# Mutating a minibinder against a Vagococcus macro domain

The target is a macro domain-containing protein from Vagococcus.

Target sequence: MIIEKQGNLLYQDCDIMIHQANCFAKMGAGIAAQLKARYPEVLVADRKFHIPIGSPKRLGEFSKCETRSSQVIYNLYGQYNYGRGKQTDYSAFMNSLKKIFRDINKSGLNNKKIGMPHLIGCGLAGGDWKIVKRIIEVEALKANLTIHIFSL

Starting binder: RRRRRDDDDDEDEEDDALLAALSAAEAAAGRNSPRYQRLLARNAGGKGSLLERLDRRLRRVARRR

Structure prediction before any mutation:
Amino acid sequence: MIIEKQGNLLYQDCDIMIHQANCFAKMGAGIAAQLKARYPEVLVADRKFHIPIGSPKRLGEFSKCETRSSQVIYNLYGQYNYGRGKQTDYSAFMNSLKKIFRDINKSGLNNKKIGMPHLIGCGLAGGDWKIVKRIIEVEALKANLTIHIFSL
Amino acid sequence: RRRRRDDDDDEDEEDDALLAALSAAEAAAGRNSPRYQRLLARNAGGKGSLLERLDRRLRRVARRR
């Protein structure tokens, strides 16, 4: 299920945070830049992911890191390129999200607080929130997870 | 999965293909393009738009739980 709340994702005591990343390990703007600034481990995991930087094979996959405070941050590969324009690949977003939710359950983290930013994949990446939200709702229900969506 | 269930699994496969086509159309010509808008509103086989199909999938998943 989805729970929508006001607040900055980074300061909500989430055990797990999920954000959309491009395939080039560029965290230069938006929530990705804020995550990198607060938790540099997220960029390290993005750069060291076993599928090479720049490969479209990252689409539909994920990488993750564990912070020093034992939080887990997931890089969801739902877009190929970075920069302005229509970058979000809905099929890749859905496939990455399925894999992330499977990983959460497999890791025994299903009872932890999971946060995602409102408009994930929609702002700079240009996705349609109506479509993205429905994908999140379906996949969260299938995986029996509660997802907190945070709006600034 | 060795056997298909009923039409629900076929519909899910069709909807996933529609999502992929929508992503390709958006990348090629943007969300305001006629192709993107036709795919978003497409009522292939009388099954509704993409959003209606995703909503129906959500209800089906809720029933199976």
């Amino acid at each position: 299920m989805i729970i929508e709340k006001q607040g900055n994702l980074l300061y909500q005591d989430c055990d797990i945070m999920i954000h959309q990343a491009n395939c080039f390990a560029k965290m230069g703007a938006g929530i990705a830049a804020q995550l990198k600034a607060r938790y540099p481990e997220v960029l390290v995991a993005d750069r060291k992911f076993h599928i090479p930087i720049g490969s479209p094979k990252r689409l539909g996959e994920f990488s993750k890191c564990e912070t020093r405070s034992s939080q887990v941050i997931y890089n969801l590969y739902g877009q190929y390129n970075y920069g302005r324009g229509k970058q979000t690949d809905y099929s890749a977003f859905m496939n990455s999200l399925k894999k992330i939710f499977r990983d959460i359950n497999k890791s025994g983290l299903n009872n932890k607080k999971i946060g995602m930013p409102h408009l994930i994949g929609c702002g700079l990446a240009g996705g349609d929130w109506k479509i993205v939200k429905r994908i999140i709702e379906v996949e969260a229900l299938k995986a029996n997870l509660t997802i907190h969506i945070f709006s600034l | 999965r060795r056997r298909r269930r009923d039409d629900d699994d076929d519909e899910d496969e069709e909807d996933d293909a529609l999502l992929a086509a929508l992503s390709a159309a958006e990348a090629a010509a943007g969300r305001n393009s006629p192709r993107y808008q036709r795919l978003l509103a497409r009522n292939a086989g009388g099954k509704g738009s993409l959003l209606e199909r995703l909503d129906r999938r959500l209800r089906r998943v809720a029933r199976r739980r």

Every structure and binding outcome here is a computed prediction, and none has been measured.

1. With S23D+R31L+L40I installed, the candidate is predicted to be a far poorer binder than the starting design. Originally, binder S23 hydrogen-bonds to the backbone of target Y90, R31 to the backbones of target G126 and G127, and L40 rests on target I131. The candidate finds no reliable pose. Leucine cannot make arginine's side-chain hydrogen bonds, and D23 would bring negative charge near target D89, so either could contribute.

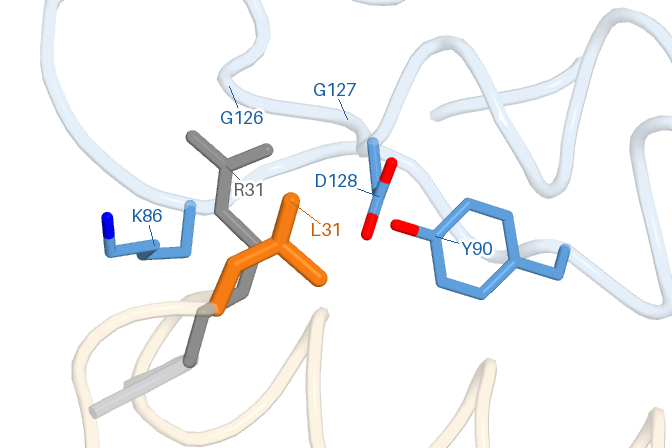
R31L, overlaid on the earlier pose near target K86, Y90 and G126 to D128, with the old side chain gray, the new one orange and target residues blue. Throughout, dashed lines are the polar contacts of just the one model drawn; the discussion ignores those that don't recur across predictions.

2. The computed effect of E26L+A29G on binding is strongly favorable. In the first helix, E26 lay against target K86 and hydrogen-bonded to target Y90; L26 instead packs against Y90 and G126. G29, in the following loop, makes no lasting contact. Binder Y36 also reaches Y90, and the backbone of binder A20 hydrogen-bonds to target S91. A nonpolar neighbor probably suits the tyrosine ring, though the glycine may help too. This becomes the working design.

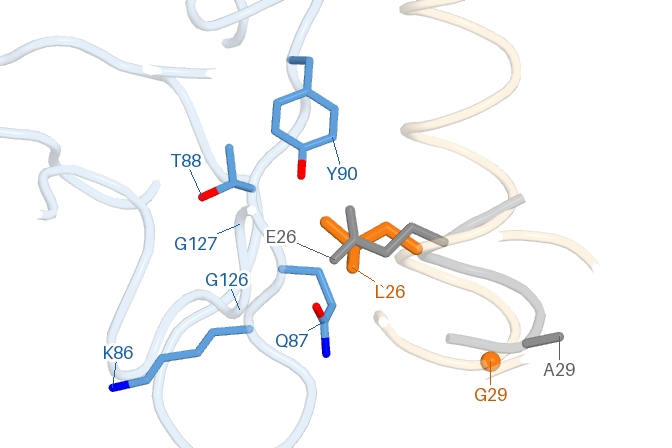
E26L+A29G beside target K86, Y90 and G126.

3. As long as L54I+V61T is included, the binder is expected to fall far short of the working design. In the third helix, L54 lies against target R134, and V61 against target L141 and K142. The candidate has no dependable pose. Both changes are modest, but isoleucine branches closer to the backbone and threonine adds a hydroxyl to a nonpolar contact, which suggests a demanding fit somewhere along this helix.

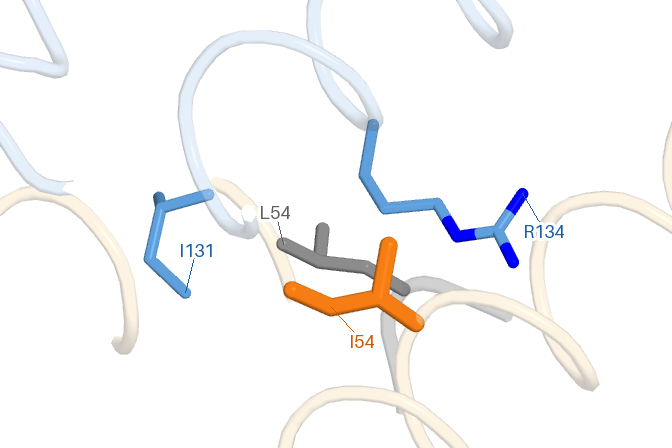
L54I near target I131 and R134.

4. According to the prediction, A20V+L51F binds much worse than the working design. V20 only grazes target S91, where A20 made a backbone hydrogen bond. L51 covered target K130 and I131, whereas F51 sits against K130 and R134. The added bulk may keep the binder from seating closely on S91 and I131.

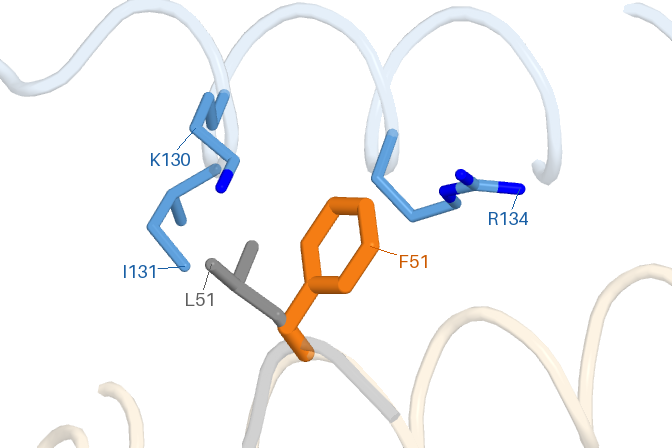
L51F with target K130, I131 and R134.

5. With L26R+V61L in place, modelled binding is far weaker than for the working design, and no convincing pose emerges. Arginine puts a long, charged side chain where leucine fitted against target Y90 and G126, while L61 may crowd target L141 and K142. Either could be responsible.

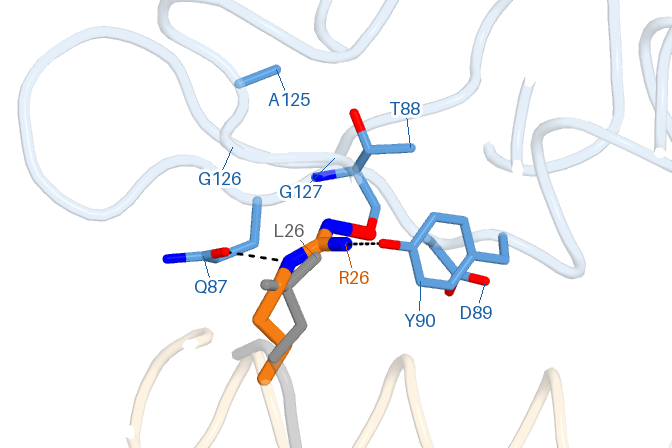
L26R near target Y90, G126 and G127.

6. For L40Y+R42S+R65Q, predicted binding moves upward. Y40, in the second helix, keeps the contact with target I131, and binder L50 now joins it there. Loop position 42 stays off the target, and the terminal Q65 brushes target L141 and K142, where R65 no longer had a stable contact. Fuller coverage of I131 is a plausible explanation, as is removing positive charge near a surface rich in lysine and arginine. All three mutations join the working design.

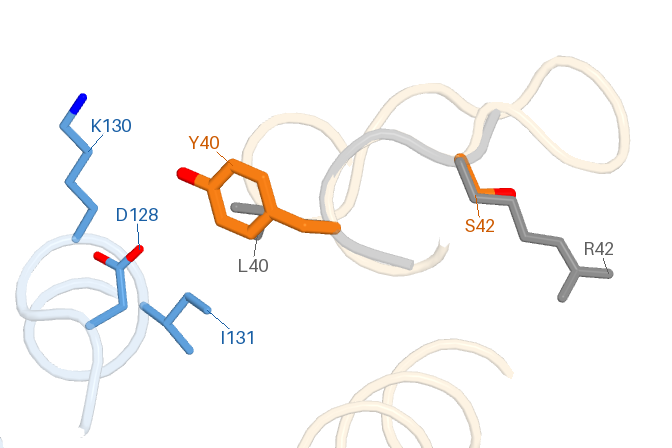
L40Y+R42S, shown with target D128, K130 and I131.

7. With L26I+L58N installed, the candidate is predicted to be much inferior to the working design. I26 still touches target Y90 and adds K86, but the hydrogen bond from binder A20 to target S91 disappears. L58 packed against target E137, V138 and L141, which N58 merely skims. A small polar amide is probably a poor cover for that largely hydrophobic patch.

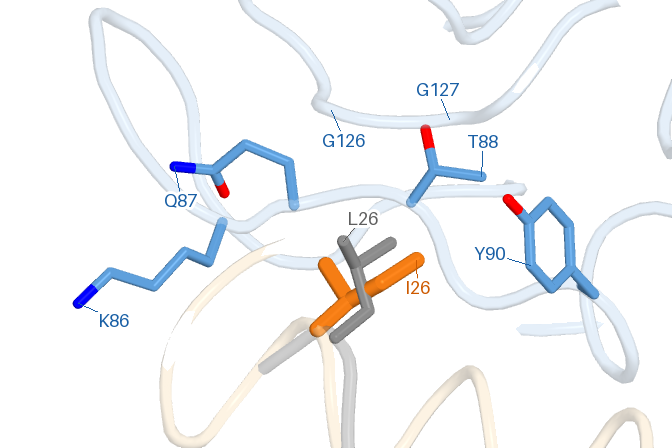
L26I beside target K86, T88 and Y90.

8. The modelled effect of R31L+Y36V+L58V on binding is strongly unfavorable. L31 gives up arginine's hydrogen bond to the target G127 backbone and its contact with D128. V36 loses both the packing and the hydrogen bond that tyrosine made with target Y90. The shorter V58 keeps target E137 and V138 but misses L141. Three parts of the interface thin out together, and new contacts from binder Y40 and L54 apparently do not compensate.

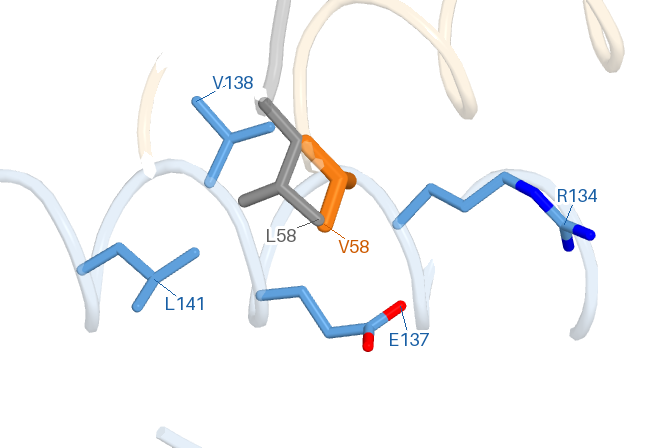
L58V with target R134, E137, V138 and L141.

9. So long as it carries L26I+L54M, the binder is expected to underperform the working design. I26 retains target Y90 and touches Q87. M54 keeps target R134 and extends to I135, but neighboring binder D55 stops packing against R134. The drop is smaller than in candidate 7, which shares L26I, hinting that L58N is costlier than L54M. The cost of isoleucine alone remains unknown.

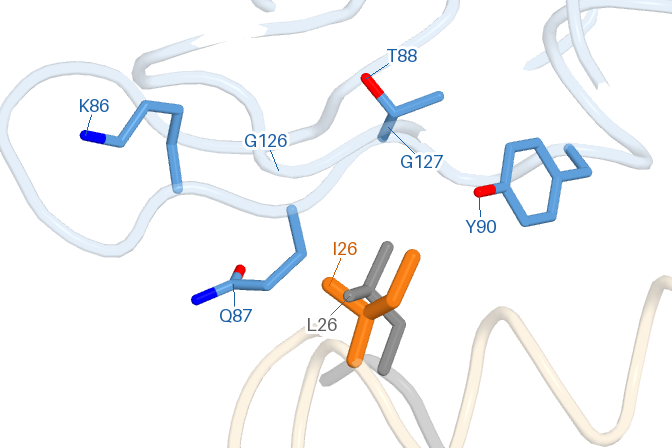
L26I near target Q87 and Y90.

10. The prediction has S23A+Q65R binding far worse than the working design. A23 packs against target D89 and Y90 but lacks the hydroxyl that hydrogen-bonded to the Y90 backbone. R65, like Q65, only glances off the target around L141. The missing hydrogen bond is the likelier cause, although the restored positive charge may also count.

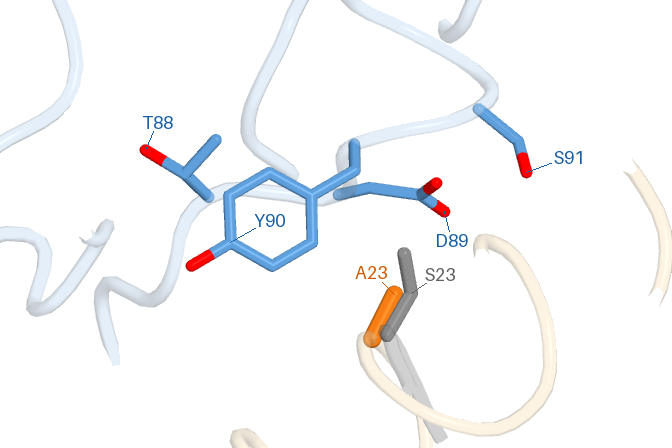
S23A beside target D89, Y90 and S91.

11. With D9E+S49T in place, computed binding is about the same as for the working design, which is retained. Neither position, one early in the first helix and one in a loop, holds a contact before or after. Binder R57 is no longer close to the like charges of target K98 and K142, with no evident benefit.

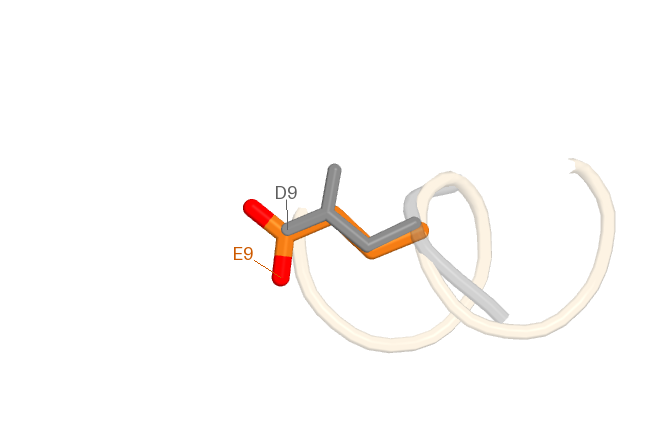
D9E, with no target residue close enough to draw.

12. For D15E+S49T, predicted binding moves neither up nor down appreciably. Position 15 in the first helix stays clear of the target and keeps its charge, and T49 again makes no lasting contact. Conservative changes off the interface seem tolerated, and these are not carried forward.

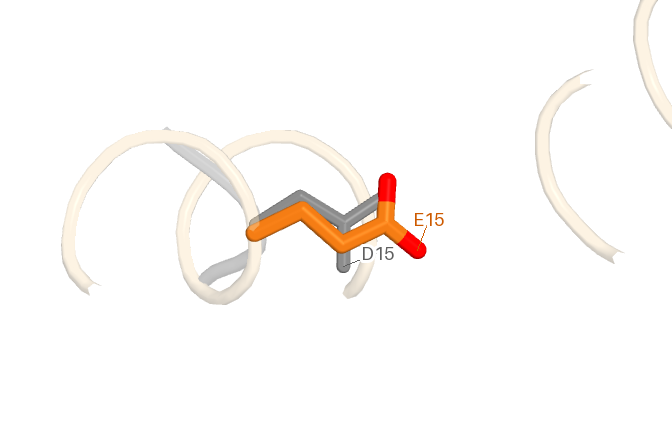
D15E, with no target residue within drawing range.

13. With E11A+N32K+A41N installed, the candidate is predicted to be roughly equivalent to the working design, which stays unchanged. None of these positions engages the target with either side chain, which probably explains why even charge changes pass. Binder Y40 gains a hydrogen bond to target D128, while binder L58 loses target L141.

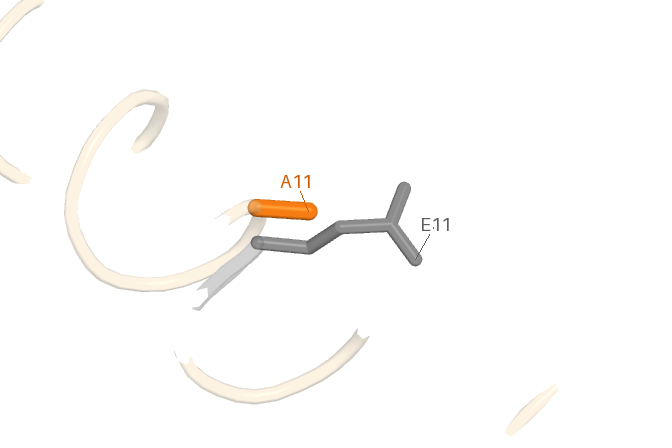
E11A, with no target residue near enough to show.

14. The computed effect of D16G+L54H on binding is severely unfavorable, and the candidate has no trustworthy pose. D16 only brushed target S91 and M94, but glycine could destabilize the first helix. Histidine puts a polar ring where L54 packed against target R134, and may fit that spot poorly.

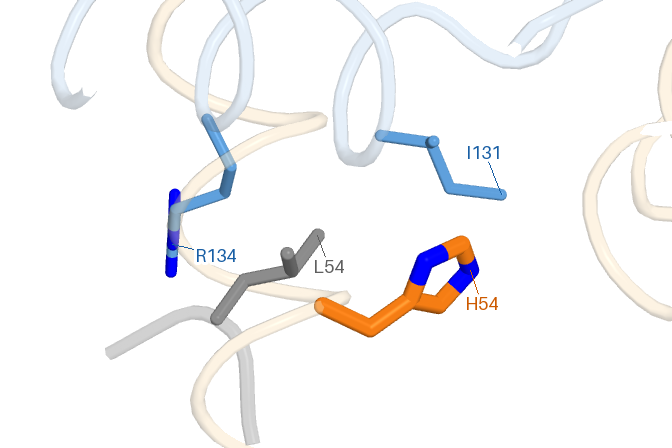
L54H, overlaid on the earlier pose near target I131 and R134.

15. As long as R31S+D55K is included, the binder is expected to trail the working design. S31 loses arginine's hold on target G127 and D128, presumably for lack of reach. D55 formed a salt bridge with target R134, whereas K55 carries the same charge as that arginine and hardly touches it. Both losses probably matter.

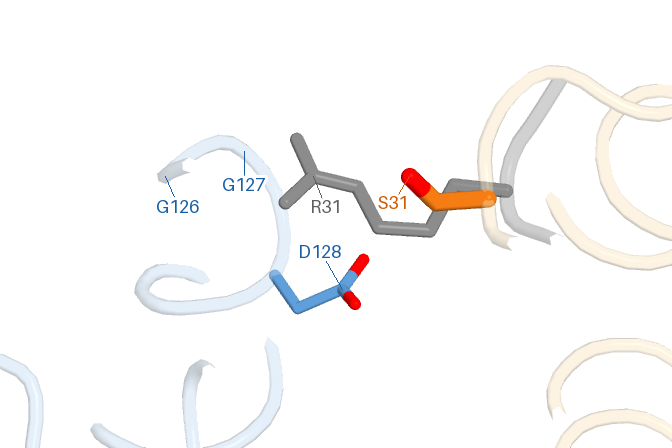
R31S near target G126, G127 and D128.

16. According to the prediction, A24K+L50I binds better than the working design. Position 24 in the first helix has no stable contact either way, and I50 packs on target I131 as leucine did. Binder R31 gains a hydrogen bond to the target G126 backbone, while the one from binder A20 to target S91 goes. These contacts do not clearly explain the gain. Both mutations are kept.

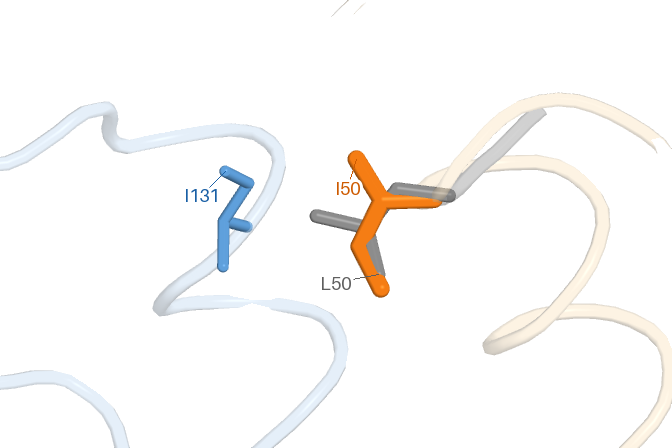
L50I against target I131.

Candidate 16 is the best overall, combining A24K+E26L+A29G+L40Y+R42S+L50I+R65Q. It has a confidently modelled interface and is predicted to bind far better than the starting design.

Final binder: RRRRRDDDDDEDEEDDALLAALSKALAAGGRNSPRYQRLYASNAGGKGSILERLDRRLRRVARRQ

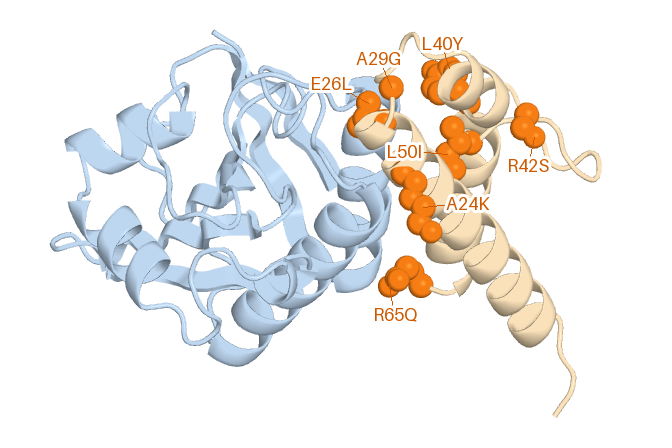
The final complex, with the target pale blue, the binder pale orange and side chains that differ from the start as orange spheres.

No mutation was tried alone, so preferences at single positions are inferences. Around target Y90, the predictions favor leucines at binder 19, 22 and 26, tyrosine at 36, and serine at 23 to hydrogen-bond to the backbone. The target loop from G126 to D128 appears to want a long hydrogen-bond donor, supplied by binder R31.

Along the target helix from K130 to K142, they favor close nonpolar packing: binder Y40, I50 and L51 on I131, L54 on R134, L58 on V138 and L141, and V61 on L141 and K142. Binder D55 adds a complementary charge for R134.

The predictions argue against charge at binder 26, positive charge at 55, removing the hydrogen-bonding groups at 23, 31 and 36, extra bulk at 20 and 51, and polar or reshaped side chains at 54, 58 and 61. Binder positions 9, 11, 15, 32, 41 and 49 make no lasting contact and appear to tolerate the changes tried.